Engineer: The target is a bacterial type I restriction enzyme R protein N-terminal domain-containing protein, possibly just one domain: MNNDINPPETISDFITGRPLPNEGAEANRQAVERYLVGEKAFQPADIDVNYPIAVMLGTEIYRSRIDLIVHVSGRIVMAIKCAAGSLESRQREIVAGARLLTSYQVPLSVVSDGRTAVVYDTVSGKKIGTGMDAIPGRKAAVQLARNTEFVPYPADRHERESIIFKSYDAMNVNITRKEAG

The starting binder is a nanobody: EVQLVESGGGLVQPGGSLRLSCAASGFNFDASQMSWVRQAPGKGLEWVAVIIGAGNPTDYVDSVKGRFTISRDNAKKSLYLQMNSLRAEDTAVYYCARVRGWDPYSDTYEFDVRGQGTLVTVSS

This is the structural model for those sequences.
């Protein structure tokens, strides 16, 4: 009989080798990980899995994770939501996450299920490409890191963007959204 | 090579203050979420405070809220912990750590880099 002390079955993460819960869009994240390394020439060391994010909502902190971030030349250049179902419905979530993740706006926001992708310019929030091929390869990402002026998201908009992030992120992690997370 | 070097620990009386510093090198400190963690004698590691690359938000374990303040100076690649109103139970080795992940099932942080630590002793 299953109860709350029996964790979900685990699988091995392609990038980290760590056991992870077999939940939600996990298979899609593995497909995206394999694609980035196998087809786009990224190294495993360029990719962080389940990267932590925190945002403020009034006086409360909301903690979560971004499925994948890609960093080259000392800069995070892409934040990726690995999703099932409608990819474009995740636009607001990943753009908000990429704006708030760190001390600067991460230039590319990506949603992918491993079969296709939508790529957004984080600063403007506008779609700039569709399909897995719209995801830049490592050489293009290095040039992006060198050519981008990395600027912070405006402080006077942080609370609104944080509310957007939480609202969409909370819908994606129903079994892990409880008081612990 | 990634390095974190803590300093500022020492012996202090209850009610006193200390300021811990951590010098970071070898990685993009500005983008990194950072933490102070501590290990009291005979106990496991406890995260004390966390701060994102932008410097805000911050968060604290309940036992130090209102007494401790985490801050960072990205230009100097430095992390700080201002500790006020110190109590005997704050006695521990304090470590500067880079956050690599967060597990929502266990509600624990993962750290991939930690310094050597600096000892804080609060005693009469």

Where does it sit?

Analyst: Across the target strands bearing P52, I61 and R63, and the loop around Y104. Numbering is sequential along each chain, with no antibody scheme. All structures and changes in binding here are computed, not measured.

Engineer: With the starting binder as the reference, what does G53S+P57S+G101A do?

Analyst: It is predicted to bind far worse, with no reliable pose. In the reference, CDR2's P57 rests against target A54, V55, M56 and I61, while both glycines graze the surface. Lost nonpolar packing or crowding could be responsible.

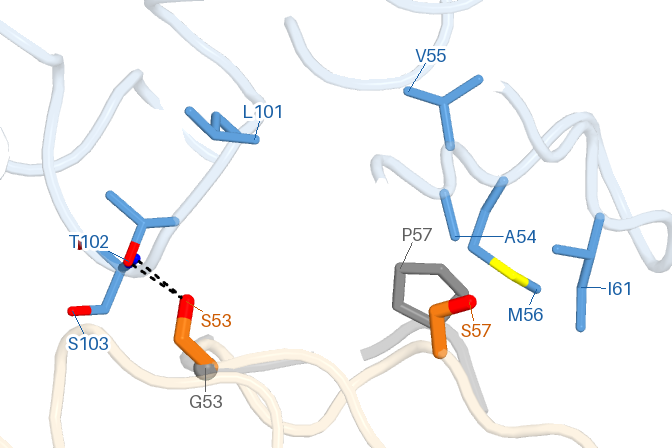
P57S and G53S near target M56, I61 and T102, with old side chains gray, new ones orange and target residues blue. In every panel, a dashed line is a polar contact in that particular model; the text counts only contacts that most of the models share.

Engineer: What about A31H in CDR1?

Analyst: This mutant is predicted to bind worse. Histidine keeps alanine's contacts with target I76, T102 and Y104 and adds a hydrogen bond to target G74. Elsewhere, binder D59 leaves target I61, but the contacts offer no clear explanation.

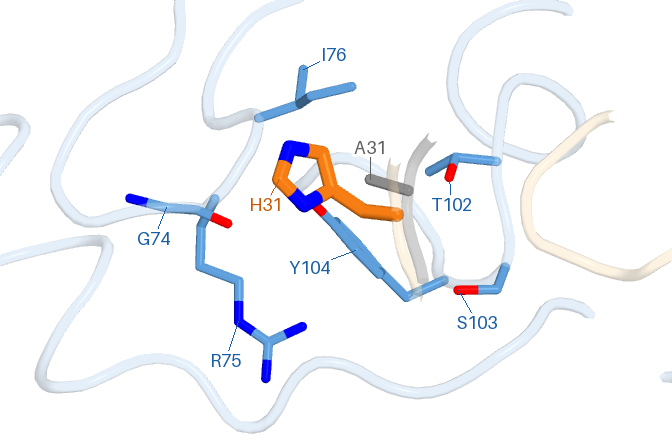
A31H beside target G74, I76 and Y104.

Engineer: And I52W+R100K?

Analyst: Predicted binding is about the same. The CDR2 tryptophan packs against target I53 and A54, but salt bridges disappear between binder R100 and target D48, and binder D59 and target R63. Gains and losses may cancel. The reference stays.

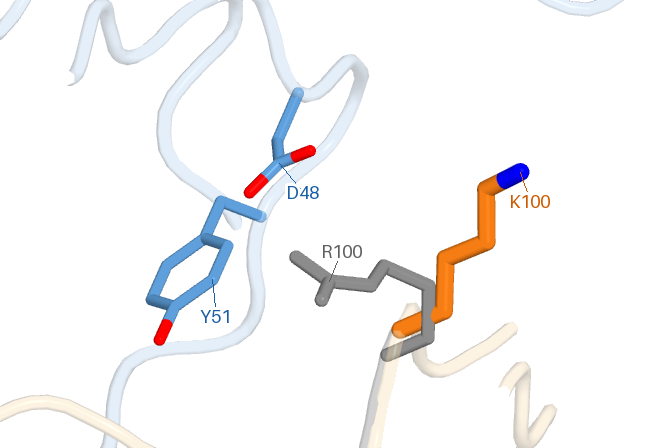
R100K near target D48 and Y51.

Engineer: How does N28L+A31G+G101K fare?

Analyst: It is predicted to bind far worse and cannot be placed confidently. Leucine cannot reproduce N28's side-chain hydrogen bond to target G74, glycine lacks alanine's methyl for packing against target I76 and Y104, and lysine adds bulk to CDR3. Any could contribute.

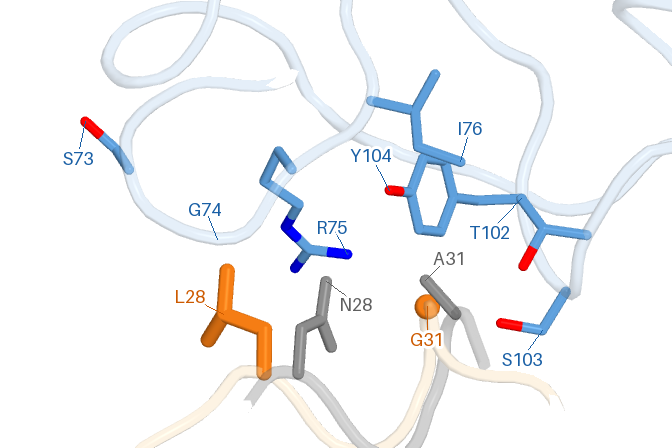
A31G and N28L near target G74, I76 and Y104.

Engineer: What happens with G55E in CDR2?

Analyst: The mutant is predicted to bind better and becomes the reference. Glycine has no stable partner, whereas glutamate reaches H158 on a target helix, packing and hydrogen bonding there. That anchor may help seat the loop, since binder I52 and A54 also gain packing, against target A54 and L100 respectively.

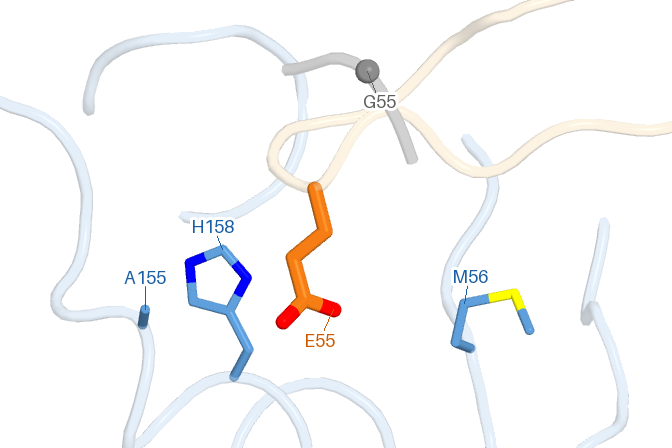
G55E near target M56 and H158, with the old binder overlaid on the new pose.

Engineer: And G101R+P104E+Y105D in CDR3?

Analyst: That combination is predicted to bind worse. Binder E104 forms a salt bridge with target R65, but R101 brings positive charge beside target R18, and D105 loses tyrosine's contacts with target P21, E26 and R177. Repulsion and lost contacts plausibly outweigh the bridge.

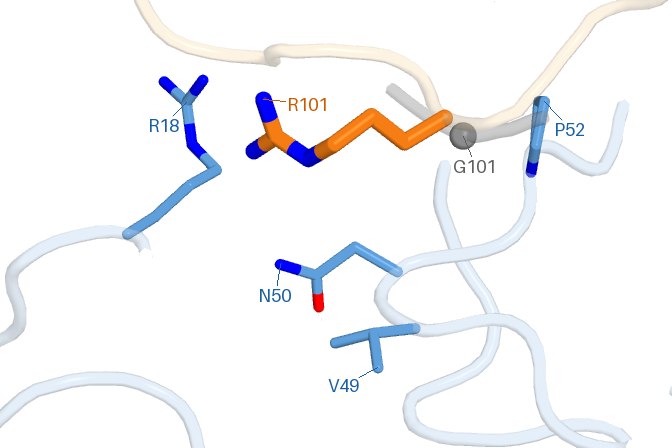
G101R beside target R18 and N50.

Engineer: What does W102R do?

Analyst: It leaves predicted binding essentially unchanged and is not kept. Arginine gives up packing against target S64 and R65 but retains the backbone hydrogen bond with target N50 and contact with target P52. The tryptophan ring seems dispensable.

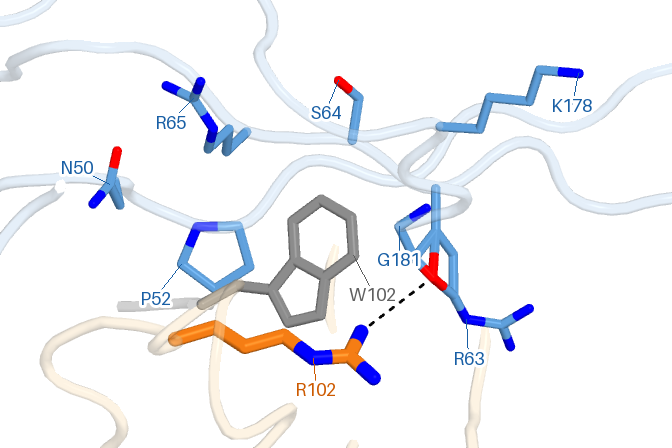
W102R among target N50, P52, S64 and R65.

Engineer: And A54T in the binder's CDR2?

Analyst: It is predicted to bind about as well, so the reference stands. Alanine's packing and backbone hydrogen bond with target L100 give way to packing against target S103, apparently an even trade.

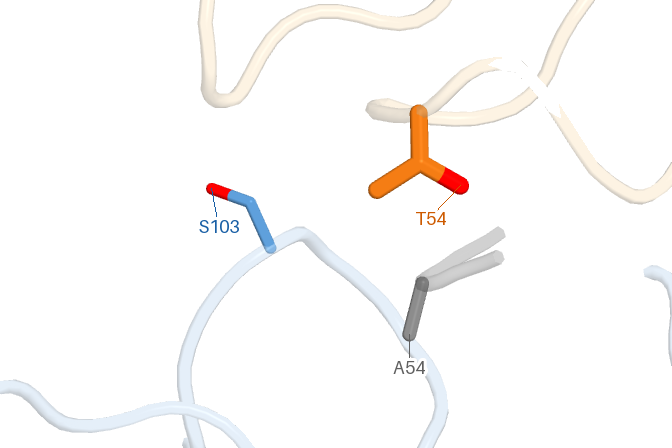
A54T beside target S103, with the old binder overlaid on the new pose.

Engineer: How about A31H+W102Y+E110D?

Analyst: This mutant is predicted to bind better, and all three substitutions enter the reference. Tyrosine keeps the backbone bond to target N50 and adds packing and a hydrogen bond with target R63, which the binder's framework W47 now also contacts. Aspartate preserves the salt bridge to target R18, while histidine only brushes target Y104. Tyrosine is a plausible contributor, but its effect is not isolated.

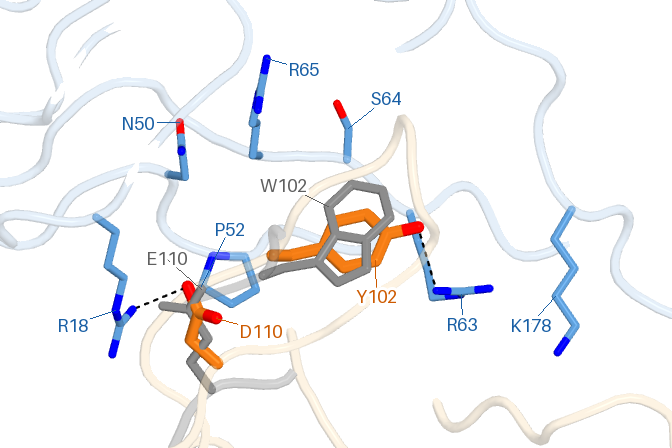
W102Y and E110D near target R18, N50 and R63.

Engineer: What about D59S+G101Y+Y102R?

Analyst: It is predicted to bind far worse, and no dependable pose emerges. Serine removes an acidic partner of target R63, arginine puts a like charge in place of its tyrosine partner, and binder position 101 becomes bulky. Both repulsion and crowding are possible.

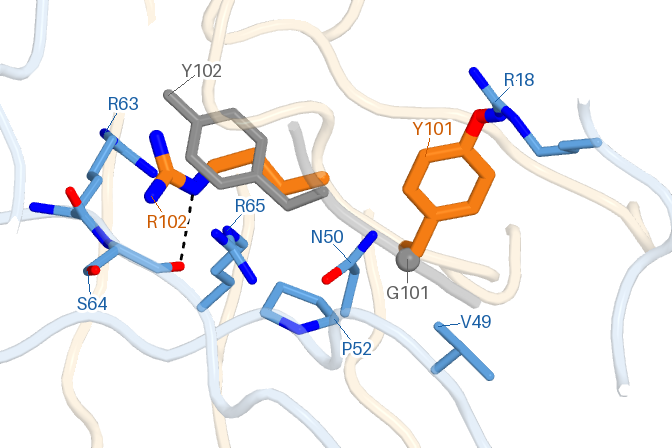
Y102R and G101Y near target R18, N50 and R63.

Engineer: And P57I+Y105S?

Analyst: The pair is predicted to bind better, giving a new reference. Isoleucine keeps proline's contacts with target A54, M56 and I61 and adds V55, so a branched hydrocarbon seems to suit this nonpolar patch. Serine sheds tyrosine's packing against target N174 and I175, and binder A54 gains a backbone bond with target L100. Either substitution could be responsible.

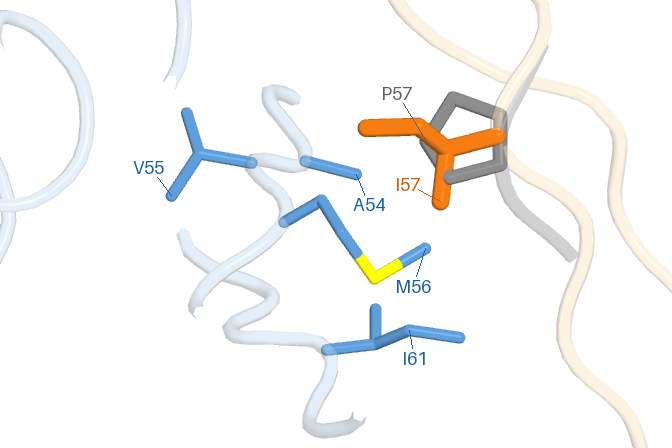
P57I against target A54, V55, M56 and I61.

Engineer: What comes of I52L+A54Y+R100N?

Analyst: It is predicted to bind far worse. Asparagine removes a positive charge near target R18, but leucine loses target P52, and tyrosine trades target L100 for S103. The pose shifts, separating binder E55 from target H158. Tyrosine's bulk may displace CDR2.

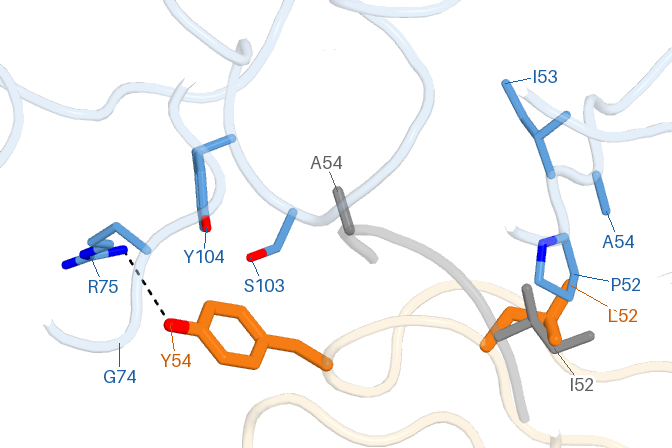
A54Y and I52L near target P52, A54 and S103, with the old binder overlaid on the new pose.

Engineer: And A54S+D107L?

Analyst: This mutant is also predicted to bind far worse. Serine stays against target L100, but leucine exchanges CDR3's salt bridge to target R63 for packing against target K178. Binder Y102 loses its hydrogen bond to that arginine too, suggesting that the polar network matters.

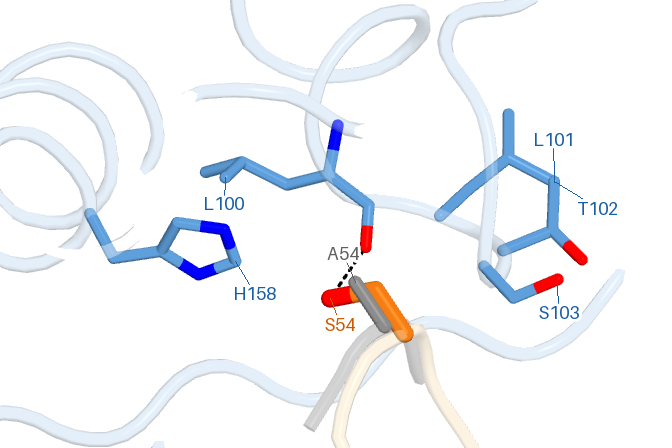
A54S beside target L100 and T102.

Engineer: How does A54T+Y102I compare?

Analyst: It is predicted to bind far worse. Threonine moves from target L100 to T102 and S103. Isoleucine keeps the backbone bond to target N50 but loses target R63, as does binder D107. A54T alone is neutral in an earlier reference, so suspicion falls on Y102I or the combination.

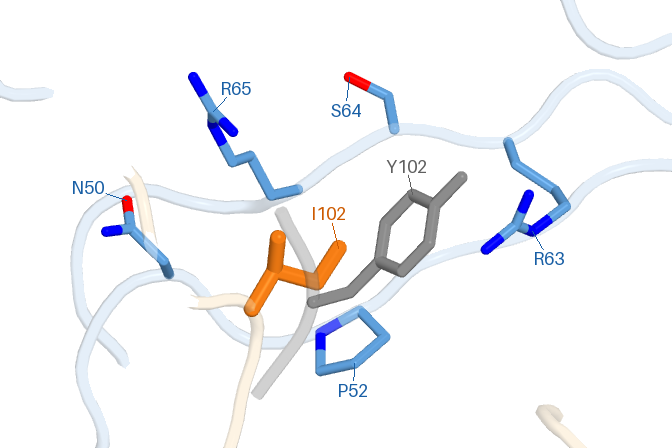
Y102I among target N50, P52, R63 and R65.

Engineer: What about V99L+G101S in CDR3?

Analyst: It is predicted to bind better and becomes the reference. Leucine touches target P52 more lightly than valine does. Serine, where glycine makes little contact, hydrogen bonds to target R18 and packs against target N50. Binder Q33 also gains a hydrogen bond to target Y51. These polar contacts may explain the gain, though neither substitution appears alone.

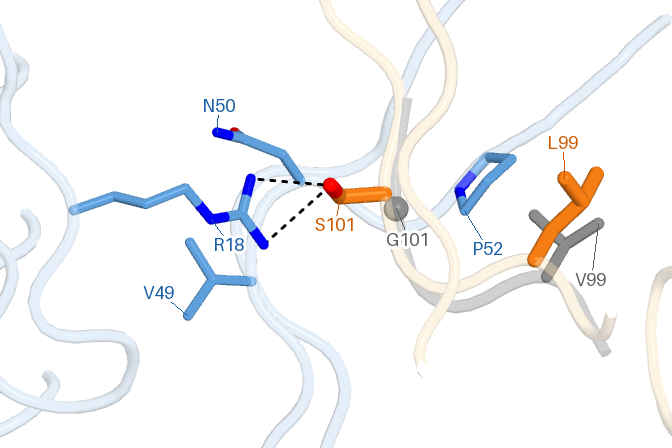
G101S and V99L near target R18, N50 and P52.

Engineer: Which design is best overall?

Analyst: The one carrying A31H+G55E+P57I+V99L+G101S+W102Y+Y105S+E110D, which is predicted to bind far better than the start: EVQLVESGGGLVQPGGSLRLSCAASGFNFDHSQMSWVRQAPGKGLEWVAVIIGAENITDYVDSVKGRFTISRDNAKKSLYLQMNSLRAEDTAVYYCARLRSYDPSSDTYDFDVRGQGTLVTVSS

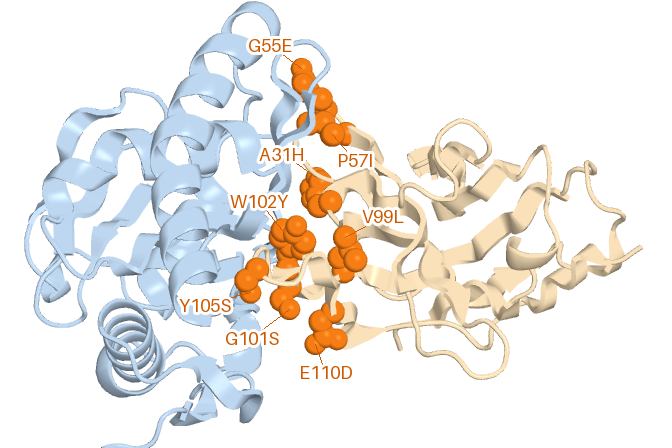
The final complex, with the target pale blue, the binder pale orange and side chains differing from the start as orange spheres.

Engineer: So what does this target want from a binder?

Analyst: The predictions favor acidic and hydrogen-bonding partners for its arginines: binder D59, Y102, D107 and Y109 around target R63, and binder S101 and D110 at target R18. They also favor nonpolar side chains at binder positions 52 and 57 against the target strands, and glutamate at 55 reaching target H158, the only gain traced to a single substitution.

They argue against stripping partners from target R63 or putting bulky side chains at binder positions 54 and 101, especially positive ones at 101. Those cautions are inferred from combined substitutions, and small size is no guarantee, since G101A and A54S also appear in mutants predicted to bind far worse.